# A minibinder against a Margulisiibacteriota cysteine hydrolase

The surface that the binder covers is built mostly from loops, with several helical residues and a little strand, and it mixes charged, polar and hydrophobic side chains. It belongs to a cysteine hydrolase from unclassified Candidatus Margulisiibacteriota, and the sequence shown may be a single domain of that protein.

Target sequence: MDLKKKNTALLIIDVQIGLFRKKTPIYSELELLKNITTLITRSRTANIPIIFVQHSNKSRLIEDSDDWQIHPQLACQSSDVFIRKQHGSAFEETSLQNELDQKQISTLVITGIVTHGCVRATCYDAIKLGYEVVLAQDAHSGFNQDDGVYIEEWNAKFAAENIVLMPTESIYNLL

Starting binder, 76 residues: MTLEEFIAKIKSSDVYERDDFLTEGDDVDSVRSVVEAMTLSELLAAFPGDESKQHSVRVFAEALAKENPEYAKKLR

Every structure and outcome described here is a computed prediction, and none has been checked by experiment. Each round makes one or more substitutions in the running best and compares the variant with it. The first running best is the starting binder, which has no reliably modelled position on the target.

## The binder's loop and the start of helix 2

Round 1. With D14V, the binder's predicted hold on the target loosens. The substitution swaps a carboxylate in a binder loop for a small, branched hydrocarbon. Neither version can be placed reliably on the target, so contacts cannot explain the loss. The binder keeps D14.

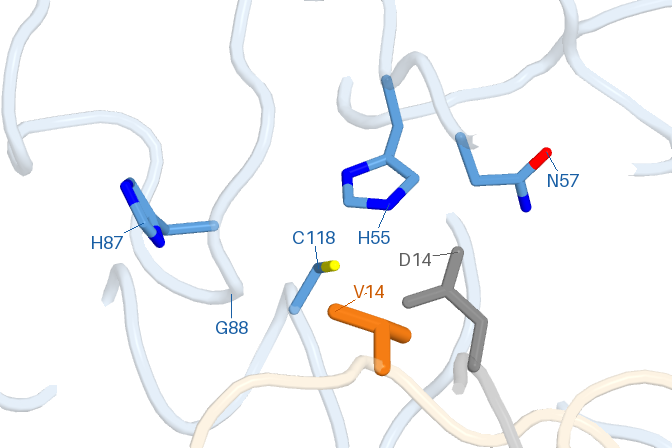
Binder substitution D14V, with the old side chain in gray, the new one in orange and target residues H55, N57, H87, G88 and C118 in blue. Dashes in these pictures mark polar contacts in a single prediction; only those that persist from model to model count as bonds in the text.

Round 2. Introducing Y16F into the binder decreases its predicted affinity. This helix 2 position keeps its aromatic ring and loses only the hydroxyl. That suggests the hydroxyl is useful, but without a dependable complex for either design, no partner can be assigned to it. Y16 stays.

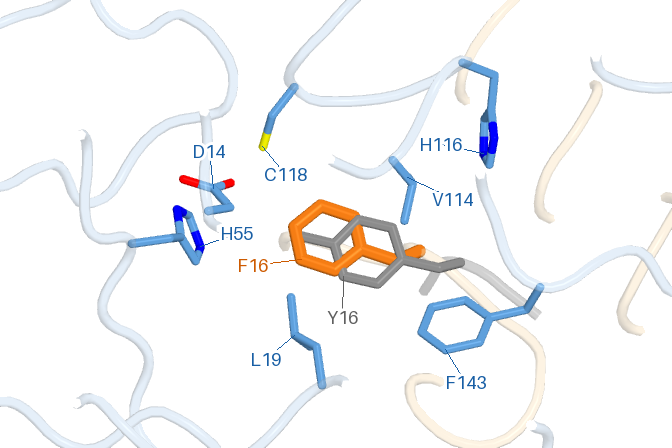
Binder substitution Y16F among target residues including D14, L19, H55 and F143.

Round 3. The computed verdict on D14Q is that binding worsens. Glutamine keeps the loop position polar, but is longer than aspartate and uncharged, and the binder's placement remains uncertain. Since valine also loses ground, aspartate's charge or short polar shape may matter here. The starting binder remains the running best.

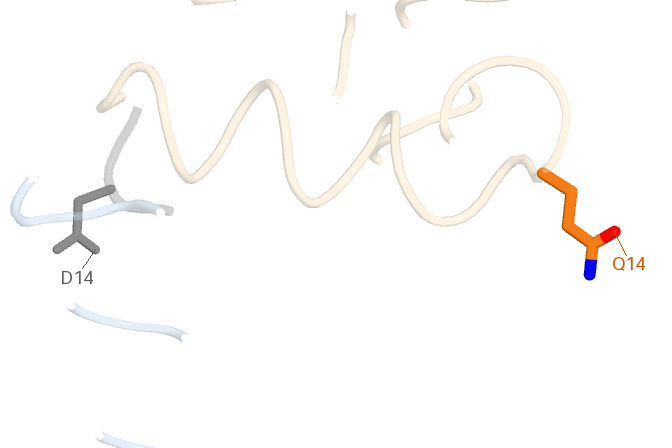
Binder substitution D14Q, with the old binder laid onto the new pose and no target residue near enough to draw.

## Helix 5 and the helix 2 contact patch

Round 4. For A63S with A65G, the prediction is improved binding relative to the running best. Both lie in binder helix 5, where serine adds a hydroxyl and glycine removes a methyl group. The binder now takes up a defined position, although neither new residue touches the target consistently. The effect may be indirect, through the way the helix sits in the binder, and cannot be credited to either substitution alone. Both are carried forward.

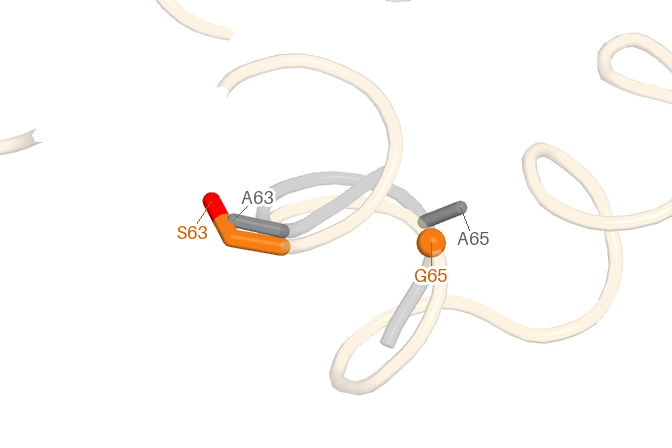
Binder substitutions A63S and A65G, with no target residue near enough to draw.

Round 5. E17W, when placed in the running best, shifts predicted binding sharply for the worse. Binder E17, in helix 2, lies against target K22, T24 and F143, forming a salt bridge with the lysine and a hydrogen bond with the threonine. Tryptophan is much bulkier and cannot supply that charge pair, which may be why the variant has no settled binding position. E17 is retained.

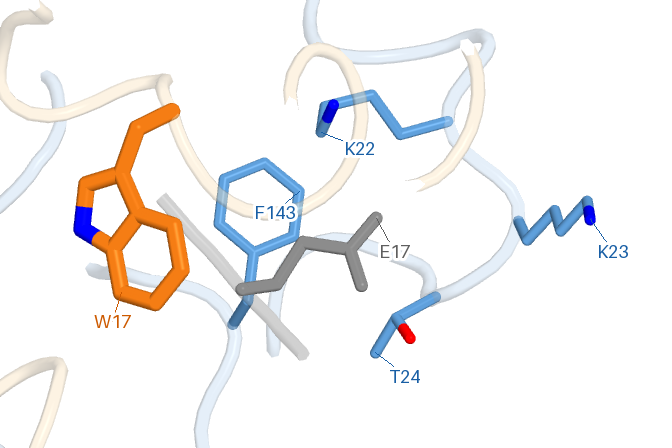
Binder substitution E17W laid onto the earlier design's pose, beside target K22, K23, T24 and F143.

Round 6. The variant with V15T and E17Q is dropped, as it is expected to bind far worse. Beforehand, binder V15 only grazes target H116, while binder E17 pairs with target K22. Afterwards the complex cannot be modelled with confidence. Both substitutions roughly preserve size, so the added polarity at position 15 or the lost charge at position 17 is a likelier cause than crowding, but the two cannot be separated.

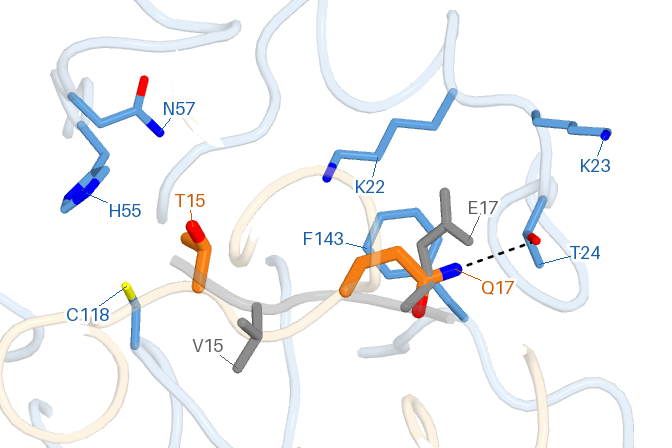
Binder substitutions V15T and E17Q, with target residues including K22, T24, H55 and F143.

Round 7. With E62V, the binder's modelled hold on the target tightens greatly. Neither glutamate nor valine at this helix 5 position makes lasting contact with the target, and the changes appear in helix 2. Binder V15 now nestles against target V114, H116 and G117. Binder Y16 leaves target K22 and F143, and binder E17 also moves off that lysine. Replacing an acid with a hydrophobic side chain seems to reseat the binder, though the contacts do not show how. This variant becomes the running best.

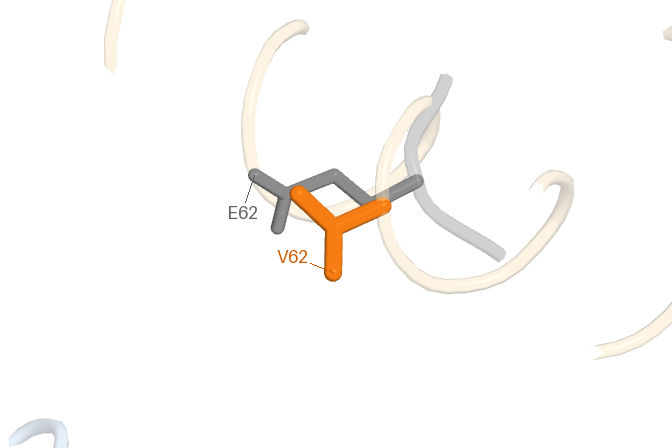
Binder substitution E62V, with no target residue close enough to show.

## The target surface around D14 and V114

Round 8. Introducing Y16R into the binder lowers its computed affinity. Binder Y16 occupies a pocket lined by target D14, L19, H55, L61, V114 and C118, with hydrogen bonds to target D14 and the backbone of target I113. Arginine forms a salt bridge with that aspartate and still touches target L19 and H55, but it gives up the other pocket contacts and brings its positive charge close to target K85.

Nearby, binder D14 draws away from target H55 and N57, and binder E17 from target N57. Helix 5 makes some gains, with binder E51 resting against target R120 and binder R58 reaching target Y150 and E153. These and the new charge pair apparently do not make up for a well-fitted aromatic ring, and Y16 stays.

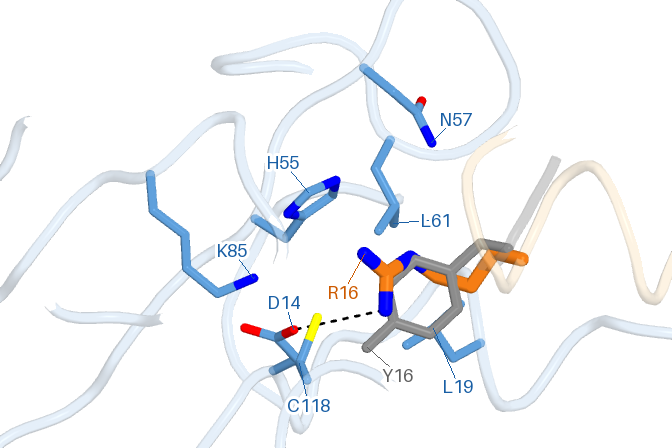
Binder substitution Y16R, with target residues including D14, L19, H55 and K85.

Round 9. The predicted verdict on V15R with V59Q is that binding is much worse. In the running best, binder V15 fits against target V114, H116 and G117, and binder V59, in helix 5, touches target N144. With longer, polar side chains at both sites, the variant finds no dependable placement. Arginine may be too large for the space at position 15, but V59Q could also be responsible. Both valines are kept.

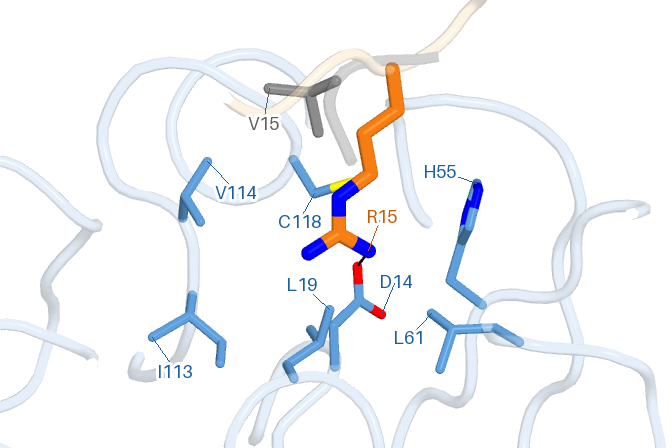
Binder substitution V15R, with target residues including D14, I113, V114 and C118.

Round 10. For Y16F, now made in a binder with a defined interface, the prediction is greatly weakened binding. Phenylalanine could in principle meet the same pocket walls, but its side chain cannot form hydrogen bonds, whereas binder Y16 bonds to target D14 and the backbone of target I113. The variant loses its defined position and is discarded. Together with the arginine result, this suggests that the pocket needs both the ring and its polar tip.

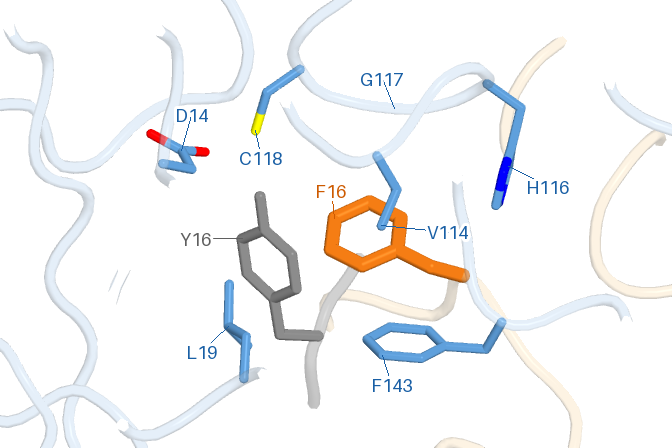
Binder substitution Y16F laid onto the earlier design's pose, with target residues including D14, L19, V114 and C118.

## Charged positions along helices 5 and 2

Round 11. E51L, when placed in the running best, causes a large unfavorable shift in predicted binding. Binder E51, in helix 5, forms salt bridges with target R120 and K157, makes a hydrogen bond to target Y124 and leans on target W154. Leucine could offer the tryptophan a hydrophobic surface, but replaces none of the polar bonds. Their loss plausibly explains why no reliable complex emerges, and E51 stays.

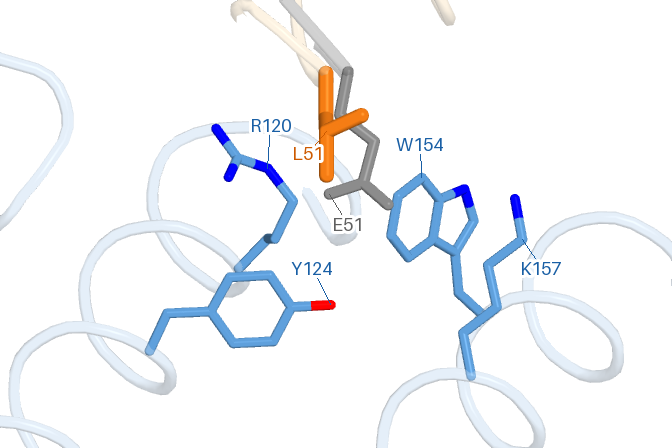
Binder substitution E51L beside target R120, Y124, W154 and K157.

Round 12. The binder variant with E51R and H55Y is dropped, with far worse binding expected. Arginine at position 51 only brushes target R120, a like charge, and the glutamate's network disappears. Binder H55 sits among target H116, Y150 and W154. Tyrosine keeps those neighbors but loses the histidine's hydrogen bond to W154.

Helix 2 shifts too, as binder V15 leaves target V114, H116 and G117, binder Y16 meets target F143, and binder E17 pairs with target K22 again. Charge reversal is a plausible cause given the leucine result, but H55Y is not tested alone.

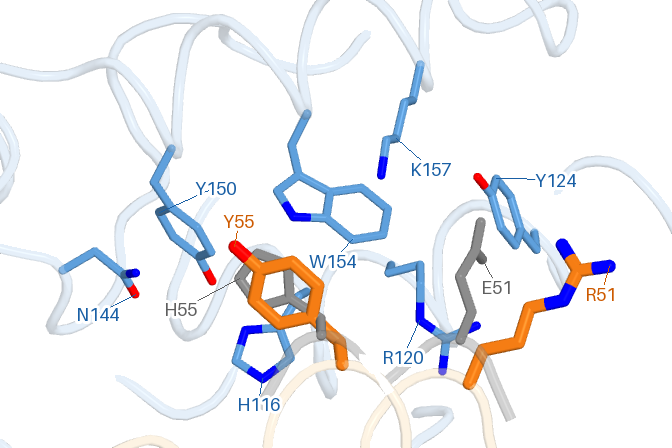
Binder substitutions E51R and H55Y, with target residues including H116, R120, Y150 and W154.

Round 13. With E17L, the binder's predicted hold loosens greatly. By this stage binder E17 simply rests against target N57, yet the leucine variant cannot be placed with any certainty. That modest contact does not explain so large a loss. Tryptophan, glutamine and leucine all remove the negative charge, which may be useful near the target's basic loops even without a direct salt bridge. E17 is kept.

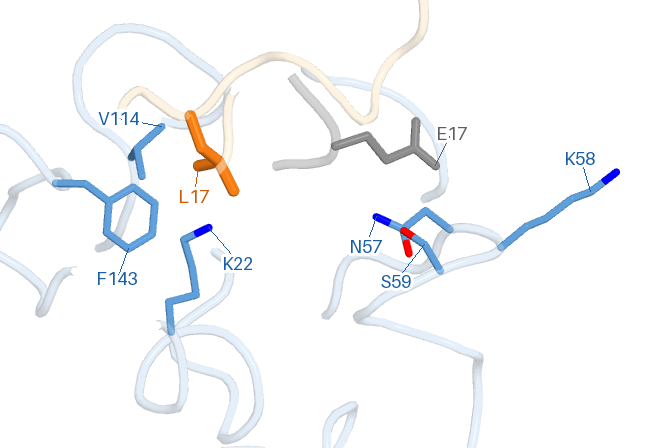
Binder substitution E17L laid onto the earlier design's pose, with target residues including K22, N57, K58 and S59.

Round 14. Introducing E24W into the binder sharply decreases its modelled affinity. Binder E24, further along helix 2, lies against target K22 and K23, forms salt bridges with target K22 and R60, and makes a hydrogen bond to the backbone of target K23. A bulky, neutral ring is probably a poor match for this positive patch, and the variant has no trustworthy placement. E24 stays.

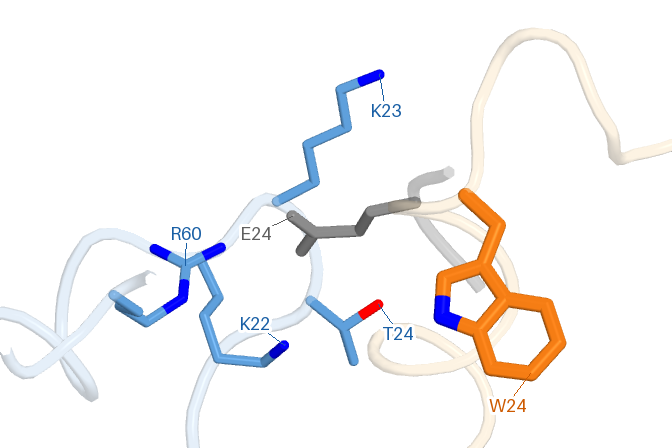
Binder substitution E24W laid onto the earlier design's pose, beside target K22, K23, T24 and R60.

Round 15. The computed verdict on V15Y with E51M is that binding worsens markedly. Tyrosine at position 15 still meets target V114 and H116, but trades target G117 for F143. Methionine at position 51 keeps the contact with target W154 and loses the salt bridges and hydrogen bond.

Elsewhere, binder Y16 parts from target V114, and binder S52 loses its hydrogen bond to the backbone of target H116. Binder D19 moves from target F143 to K22, while binder E17 gains a hydrogen bond to the backbone of target K58. Either substitution could cause the loss, which fits a preference for a small residue at 15 and an acid at 51. Neither is kept.

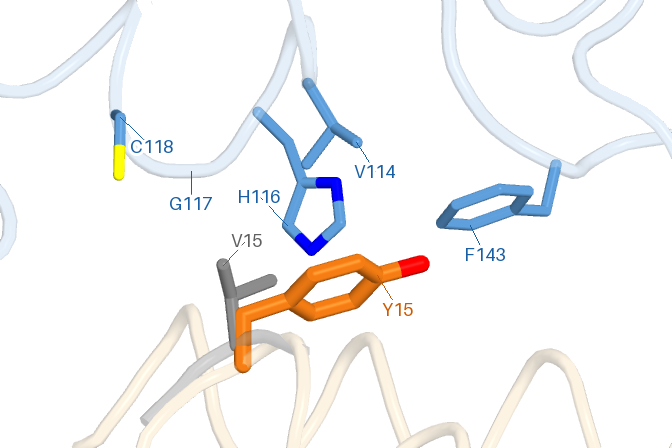
Binder substitution V15Y beside target V114, H116, G117, C118 and F143.

Round 16. For E67K, the prediction is greatly improved binding relative to the running best. Neither side chain at this helix 5 position holds a persistent contact with the target, but the same helix engages more fully. Binder R58 and V59 now lie against target Y150, and R58 forms a salt bridge with target E153. The charge reversal may ease the helix's approach to acidic target residues such as D146 and E153, or it may act within the binder. E67K is carried forward.

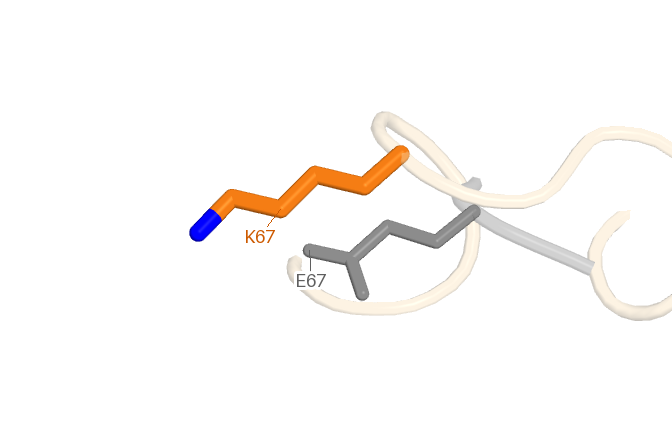
Binder substitution E67K, with no target residue near enough to draw.

## The interface as a whole

The best design overall is the round 16 variant, which carries E62V, A63S, A65G and E67K. It has a confidently modelled interface and is predicted to bind far better than the starting binder.

Final binder: MTLEEFIAKIKSSDVYERDDFLTEGDDVDSVRSVVEAMTLSELLAAFPGDESKQHSVRVFAVSLGKKNPEYAKKLR

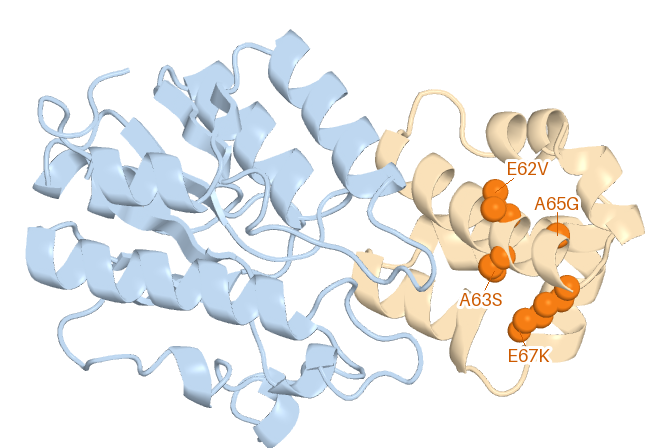
The final complex, with the target in pale blue, the binder in pale orange and the side chains that differ from the start as orange spheres.

On helix 2, the predictions favor a small hydrophobic residue at binder position 15, against target V114, H116 and G117, and a tyrosine at 16 that fills the pocket and bonds to target D14 and the I113 backbone. Around these they favor acids. The binder's loop residue D14 forms hydrogen bonds with target H55 and N57, and binder E17 sits by that asparagine. Binder D19, D20 and E24 pair with target K22, and the last two also reach target R60.

On helix 5, they favor a glutamate at binder position 51, facing target R120, Y124 and W154. Binder H55 forms a hydrogen bond with target W154, and binder S52 and S56 do so with target H116. Binder R58 and V59 cover target Y150, while binder R58 and K66 pair with target E153 and D146, respectively. Apart from E51, these helix 5 roles rest mainly on modelled contacts, since none is tested singly.

The predictions argue against removing the charge from binder positions 14, 17, 24 or 51, against losing the ring or hydroxyl at 16 and, less certainly, against adding bulk at 15. They favor keeping those side chains and exploring the helix 5 positions that make no lasting contact with the target, where all the retained substitutions lie.